Engineer: What surface does this nanobody cover on its target, the gamma-glutamylcyclotransferase of Persicimonas caeni?

The target is: MTVRTEQMTRLFVYGTLRPSESRWPAIEEFVARAEPAKLEGFRMHALPEGYPAIEPGQGEVIGTLLHLEPALVVAALAKADQIEGYIEGSPDSLYERVVVDVGGADAYTYVYHPNRRDHLHTRGRLIESGDWLNRG

The starting binder is: EVQLVESGGGVVQPGGSLRLSCAASGSLFRFTLMAWYRQAPGKQRELVALITKSGIEGSADSVKGRFTISRVNAKDTVYLQMNSLRPEDTALYYCYMRRFDDLTVFEYWGQGTLVTVSS

Here is the predicted structure of the unmutated complex.
């Protein structure tokens, strides 16, 4: 049996990395195309620090599915990890990069690190729309 | 209007070198991804190499170590240095430019420059 190894090239973004948001310029150069998308089974809070965070829960999250240039994926993820404060294996990460299902396709996304759940629940404000761009 | 003009193609022996150039017109070059694609007879167009607006490079495995992409923003020009050329590198080489405006992708293609590698 021949197993084809494929690099994951999809990244679901829902906050400051969305097109036209504050961090988009840092990752735009790695993106081949982008499309509106939704992530089900997650809920979103606005944090007092000025950015959103998601965690598993009842709801849906509105965002953008980014299709990264395959030739640039390693550099793209390194940049996104830096922006999101993800360090593999670190309990001090701000966000954790995980694989989720977006409309039947696997994609990376950044969920708030589980060690920060108390901060999310005590200082965060639930965004009922699930959409950072419609956060009231 | 954006125009891309390739030059530098030609006939070369195996093991030889060529340098392709692509001059872009318009004010947007500094804000774009630039790339070279190629298409051999009977094959689909394929990426050869790309370079982002900040200078991050990527390339196809088939050309790694042999081809180098570079850009000079002051000249609105992207280059492809092609070394250790092989007969399978024979193709029409296209300059390519891409940018985003919100969710809209703007793509621009040159007419192509022919590279023939023959013994």
């Amino acid at each position: 049996m021949t197993v084809r190894t494929e690099q994951m090239t999809r990244l679901f973004v829902y906050g400051t990395l969305r097109p036209s948001e504050s961090r988009w310029p840092a990752i735009e150069e790695f993106v081949a195309r982008a499309e509106p998308a939704k992530l089900e089974g997650f809920r979103m809070h606005a944090l007092p620090e000025g950015y959103p965070a998601i965690e598993p829960g009842q709801g849906e999250v509105i965002g953008t599915l980014l299709h990264l240039e395959p030739a640039l994926v390693v550099a793209a993820l390194a940049k996104a990890d830096q922006i999101e404060g993800y360090i593999e294996g670190s309990p001090d990460s701000l966000y954790e990069r995980v694989v989720v299902d977006v409309g039947g396709a696997d994609a990376y996304t950044y969920v708030y690190h589980p060690n920060r759940r108390d901060h999310l629940h005590t200082r965060g404000r639930l965004i009922e729309s699930g959409d950072w761009l419609n956060r009231g | 209007e954006v125009q891309l003009v390739e030059s530098g193609g030609g006939v070369v022996q195996p093991g030889g070198s060529l340098r392709l150039s692509c001059a872009a017109s318009g004010s947007l070059f500094r804000f774009t991804l630039m790339a070279w694609y190629r298409q051999a007879p009977g094959k689909q167009r394929e990426l050869v190499a790309l370079i982002t607006k900040s200078g991050i490079e990527g390339s196809a495995d088939s050309v790694k170590g042999r081809f180098t992409i570079s850009r000079v923003n002051a000249k609105d020009t992207v280059y492809l240095q092609m070394n250790s050329l092989r007969p399978e590198d024979t193709a029409l080489y296209y300059c390519y430019m891409r940018r985003f405006d919100d969710l809209t992708v703007f793509e621009y293609w040159g007419q192509g420059t022919l590279v023939t590698v023959s013994s």

Analyst: It covers an acidic helical stretch including target E28 and E29, the strand from A32 to P36, and loops carrying P19, V31, E69 and L72. Binder CDR2 meets target E29 and L72, while CDR3 lies along the strand. Numbering is sequential along each chain, without an antibody scheme. All structures and binding changes here are computed, not measured.

Engineer: What does L33R/R99Y/D102P/V105L do to the starting binder?

Analyst: Predicted affinity falls sharply, and the variant has no reliable pose. All four original side chains only graze the target, so lost contacts explain little. Bulk or a stiffer CDR3 may interfere, but the mutations cannot be separated.

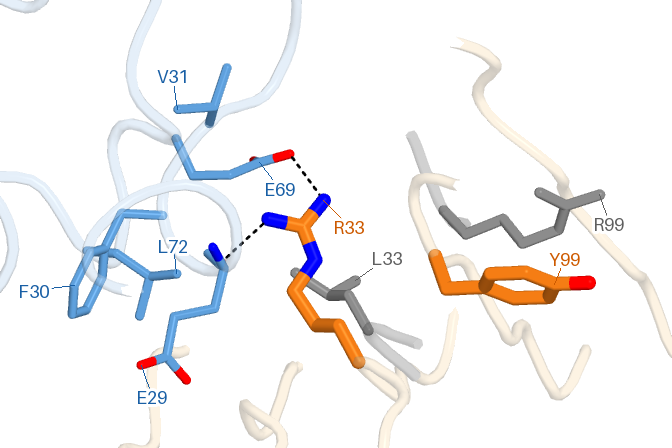
L33R and R99Y near target E29, V31 and E69, with old side chains gray, new ones orange and target residues blue. In every panel, a dashed line is a polar contact in that particular model; the discussion ignores those that don't recur across predictions.

Engineer: And D102G alone?

Analyst: Predicted affinity rises, making this the current lead. The CDR3 aspartate brushes target P19 and S20, and glycine brushes only P19. Elsewhere, binder T32 gains contact with target E28 and E29, while binder K53 loses its salt bridge to E28. Shedding a negative charge near an acidic surface may help, as may a more flexible loop.

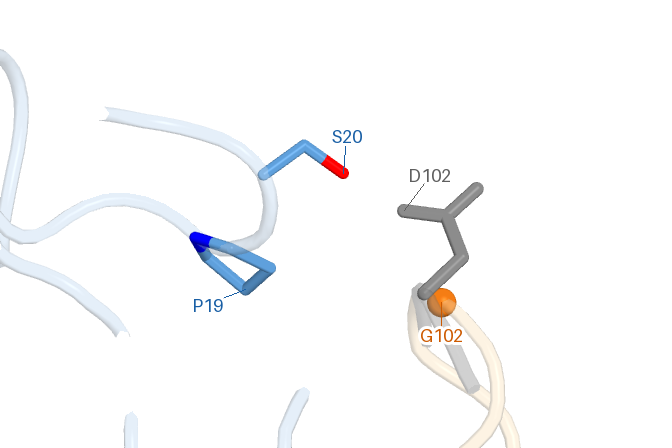
D102G beside target P19 and S20.

Engineer: What about L33A/L50V/T52V on that lead?

Analyst: This variant takes the lead with a rise in predicted affinity. Binder A33 barely reaches target E29, V50 keeps target L72 but gives up E69 and A71, and V52 rests against target E29 without threonine's hydrogen bond. The contacts shrink, so they do not explain the gain.

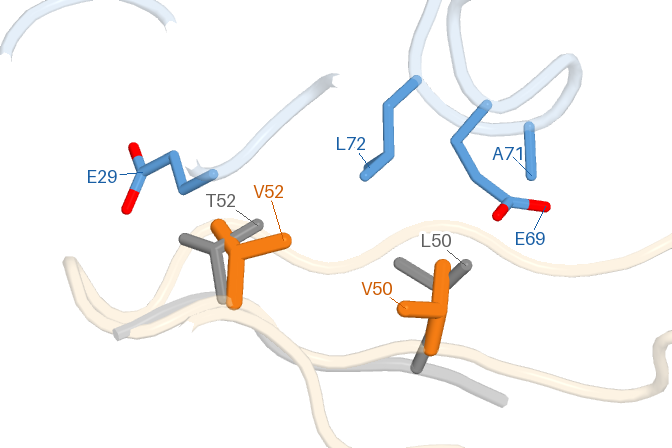
L50V and T52V with target E29, E69, A71 and L72.

Engineer: Suppose leucine returns, with A33L?

Analyst: Predicted affinity falls, so alanine stays. The leucine in CDR1 presses against target E69, and binder F100 loses target W24. A small side chain seems to suit this spot, perhaps because leucine crowds a charged residue and shifts the fit.

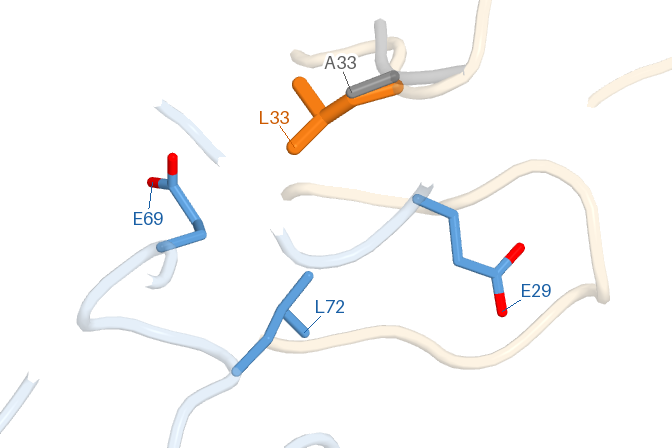
A33L with target E29, E69 and L72.

Engineer: How does V52T/G58S/F100W fare?

Analyst: There is a steep fall in predicted affinity, with no trustworthy placement of the binder. In the lead, V52 meets target E29, G58 skims target A71 and L72, and F100 nestles against target W24, E28 and V31. Tryptophan could be too large there, though this variant does not isolate it.

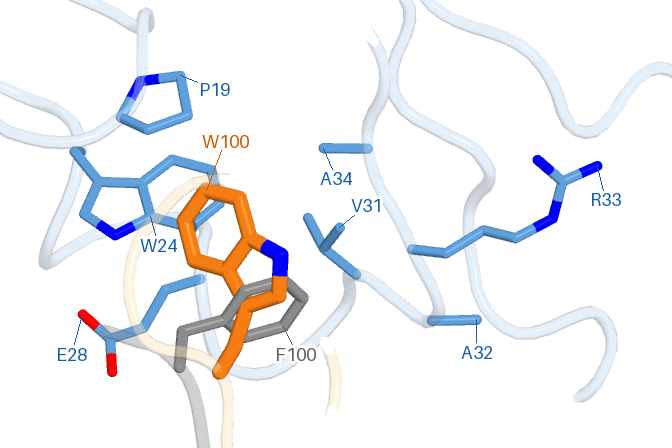
F100W among target W24, E28, V31 and neighbors.

Engineer: And the isomer swap L103I?

Analyst: It makes predicted affinity fall. The CDR3 leucine lies against target P19, A34 and P36, whereas isoleucine finds no lasting contact. Binder R98 also loses its hydrogen bond to the target V31 backbone, and F100 trades target E28 for A34. In this background, branching nearer the backbone appears to unsettle the loop.

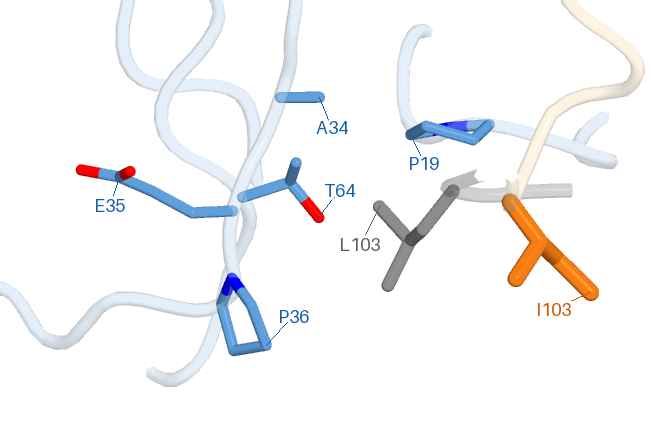
L103I with target P19, A34 and P36.

Engineer: What happens with T32V/V52I/I56D/F100I?

Analyst: Predicted affinity falls a long way. Binder I52 adds target F30 and L72, but V32 loses target E28, D56 hardly reaches the target F30 that isoleucine leans on, and I100 keeps only target V31. Losing the aromatic ring and placing a charge beside a hydrophobic patch are both plausible costs.

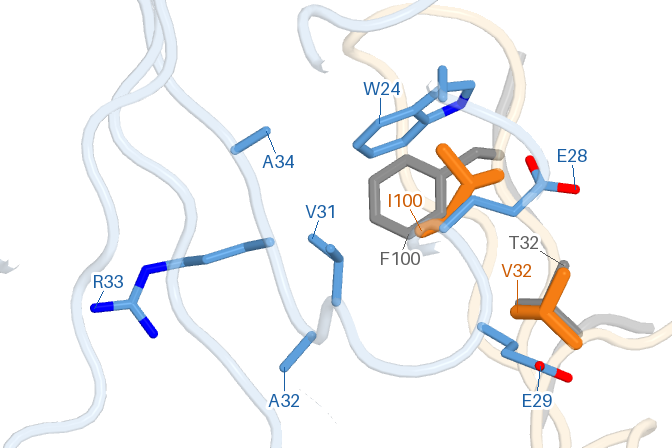
F100I and T32V with target W24, E28, E29 and V31.

Engineer: What about R98V by itself?

Analyst: The fall in predicted affinity is large, and the pose becomes uncertain. This CDR3 arginine hydrogen-bonds to the target V31 backbone, lies against target A32 and forms a salt bridge with target E69. Valine has neither the reach nor the charge, which suggests arginine anchors the interface.

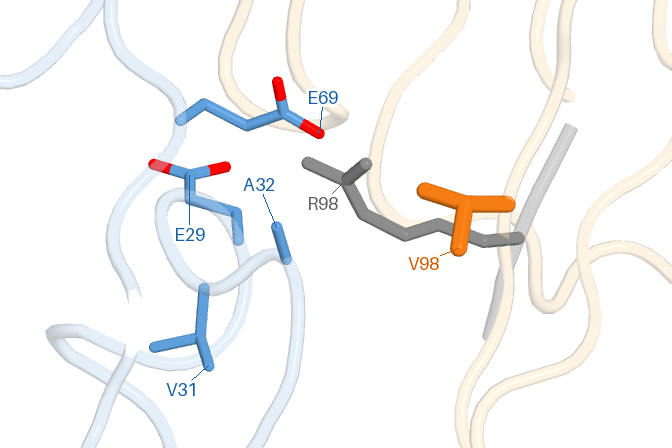
R98V with target V31, A32 and E69.

Engineer: And E57P in CDR2?

Analyst: Predicted affinity holds about level, and the lead is unchanged. Glutamate and proline both just skim target L72, although binder V50 picks up target E69. This peripheral position seems to contribute little directly.

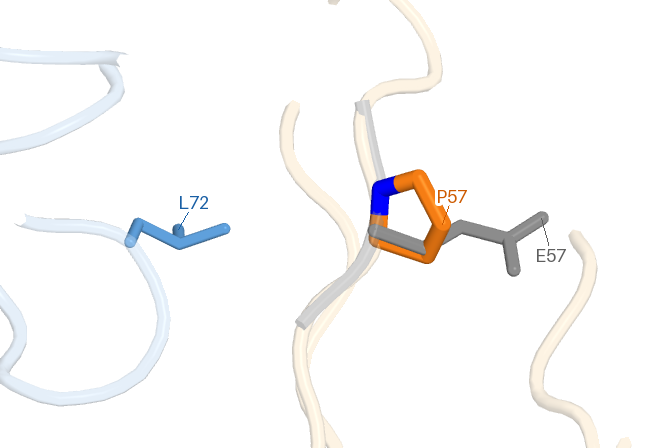
E57P near target L72.

Engineer: How about T32P/R98S/F100Y/G102S?

Analyst: Predicted affinity falls heavily, without a credible pose. The mutations replace binder T32 at target E28 and E29, the arginine that bridges to target E69, the phenylalanine at target W24, and the glycine near target P19. Losing arginine could be enough, so this says little about tyrosine.

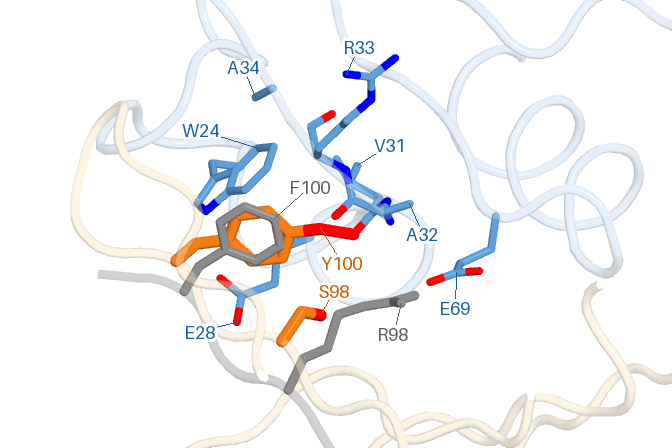
F100Y and R98S with target W24, V31 and E69.

Engineer: What does K53R/I56P/G58T/R98K give?

Analyst: A fall in predicted affinity. Binder K98 preserves arginine's hydrogen bond and salt bridge, and R53 adds a hydrogen bond to the target P25 backbone. However, P56 loses target F30, T58 only grazes target A71, T32 leaves target E28 and E29, and S54 loses its backbone bond to E29. Those losses may outweigh the gains, so lysine is not clearly to blame.

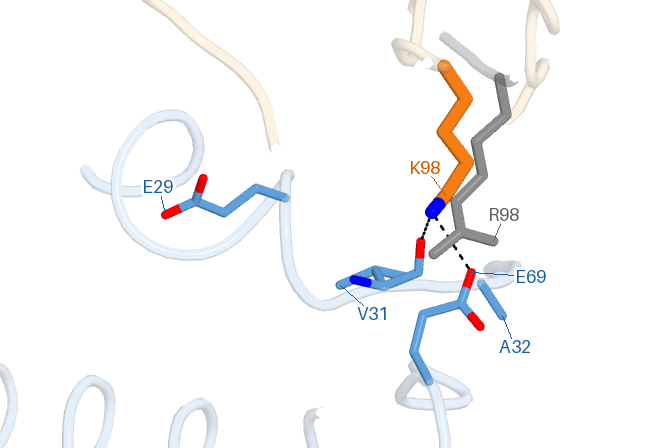
R98K with target V31, A32 and E69.

Engineer: And K53R/S54I/R98I?

Analyst: Here predicted affinity falls drastically, and no dependable pose emerges. In the lead, binder S54 bonds to target E29 through both backbone and side chain. Isoleucine lacks that hydroxyl, and at binder position 98 it cannot pair with target E69. Stripping polar partners from both glutamates is the likely cost.

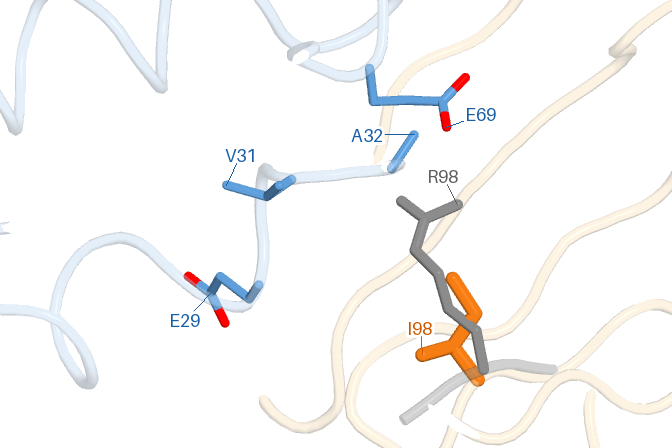
R98I, laid onto the current lead's pose, with target V31, A32 and E69.

Engineer: What about R30S/V52T/D101E/L103I?

Analyst: Predicted affinity rises, and this becomes the current lead. Binder T52 restores the hydrogen bond to target E29 and also touches F30 and L72. Binder I103 keeps leucine's contacts with target P19, A34 and P36, adding E35 and T64. Binder positions 30 and 101 make no stable contact before or after.

L103I alone lowers predicted affinity, and V52T appears in an earlier losing variant, so their value seems to depend on the surrounding mutations. None can take sole credit.

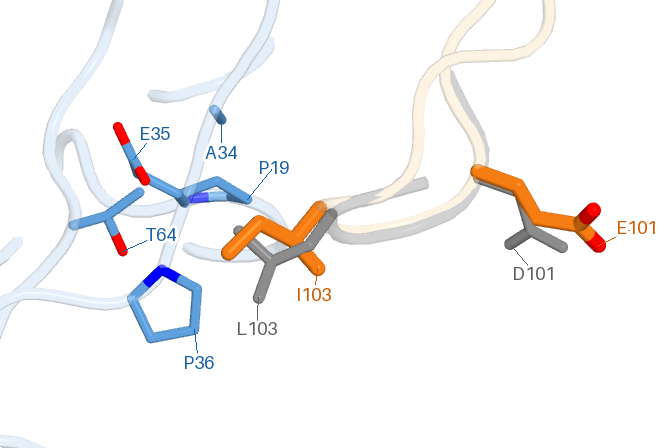
L103I and D101E with target P19, A34, E35, P36 and T64.

Engineer: On that lead, what does A33P/T52E/E57D/G102A do?

Analyst: It brings a severe fall in predicted affinity and leaves the placement unresolved. Binder T52 donates a hydrogen bond to target E29, which a glutamate would probably repel. The other three positions touch the target only lightly, but proline or the loss of glycine could also distort the backbone.

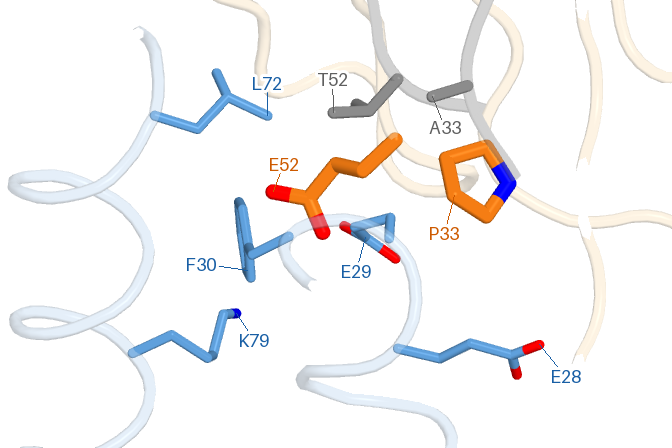
T52E and A33P with target E28, E29, F30 and L72.

Engineer: And S54P alone?

Analyst: Predicted affinity falls. Proline has neither a hydroxyl nor a backbone NH, and both of serine's hydrogen bonds to target E29 disappear. Binder T52 loses its own bond to E29 and its contact with target L72. A new backbone bond from binder A33 to E29 apparently cannot compensate.

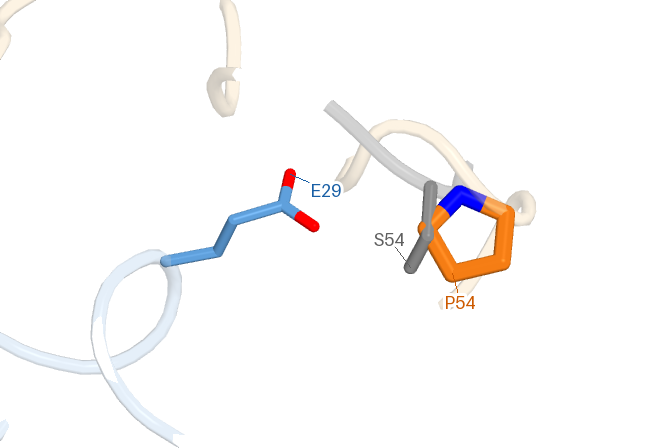
S54P beside target E29.

Engineer: How does F100L/G102T/I103V compare?

Analyst: Its predicted affinity falls below the lead's. Binder L100 keeps target W24 and V31 but loses E28 and R33, while V103 retains only target P19 and A34. Like glycine, T102 merely brushes the target. The two smaller hydrophobic side chains cover less surface, which may account for the drop.

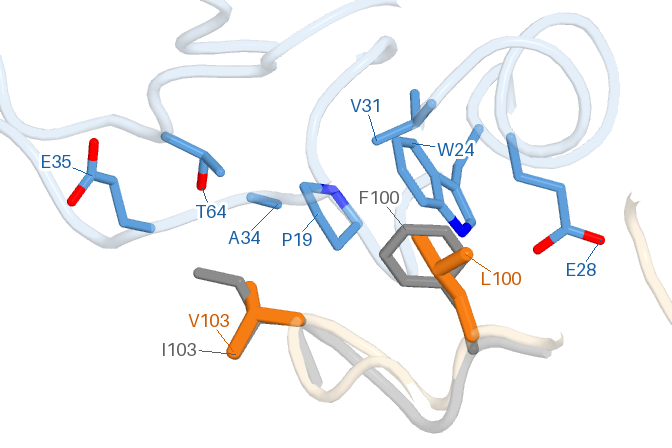
F100L and I103V with target P19, W24, V31 and A34.

Engineer: And T52R/S59D/R98L/F100L?

Analyst: Predicted affinity falls markedly, with no convincing pose. Arginine at binder position 52 might complement target E29, but it is far bulkier than threonine. Meanwhile, L98 cannot bridge to target E69, L100 lacks the ring, and D59 brings charge near target A71. The loss of R98 could suffice.

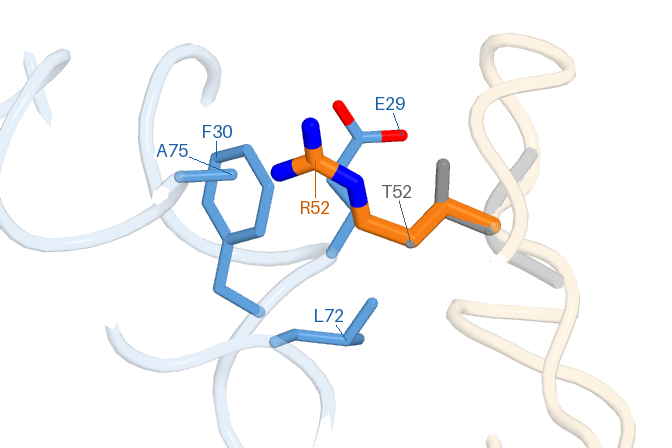
T52R, laid onto the current lead's pose, with target E29, F30 and L72.

Engineer: Which design comes out best overall?

Analyst: The lead reached through R30S/V52T/D101E/L103I. Relative to the start it carries R30S/L33A/L50V/D101E/D102G/L103I, with threonine back at position 52. Its predicted affinity is far higher, and its modelled interface is confident.

Its sequence is: EVQLVESGGGVVQPGGSLRLSCAASGSLFSFTAMAWYRQAPGKQRELVAVITKSGIEGSADSVKGRFTISRVNAKDTVYLQMNSLRPEDTALYYCYMRRFEGITVFEYWGQGTLVTVSS

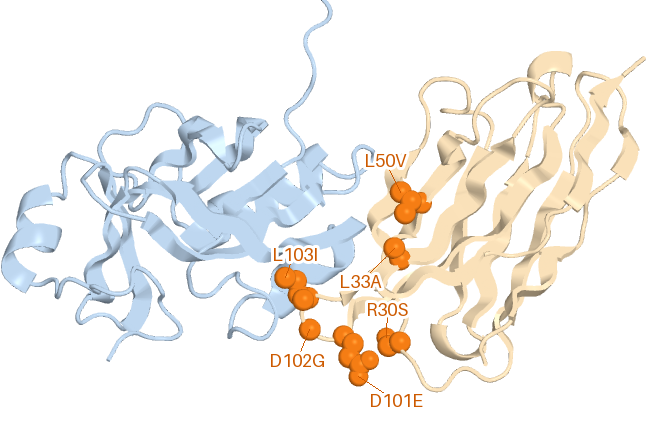
The final complex, with the target pale blue, the binder pale orange and side chains that differ from the start as orange spheres.

Engineer: So what does this target want from a binder?

Analyst: The predictions favor polar partners for its glutamates, flanked by hydrophobic contact. Binder position 98 needs a long, positive side chain reaching target E69 and the V31 backbone, with arginine best supported. Target E29 takes hydrogen bonds from binder S54, T52 and the K53 backbone, although valine is also workable at 52. Binder T32 rests against target E28 and E29.

For hydrophobic contact, they favor binder F100 against target W24 and V31, I56 against target F30, and V50 against target L72. Binder position 103 suits leucine or isoleucine, depending on context, beside target P19 and P36. Binder positions 33 and 102 do well small, as alanine and glycine.

The clearest things to avoid in the binder are a short, uncharged residue at 98, proline at 54 and leucine at 33. Replacing F100 or adding acids at 52 or 56 also looks unfavorable, though that evidence comes only from combined mutations.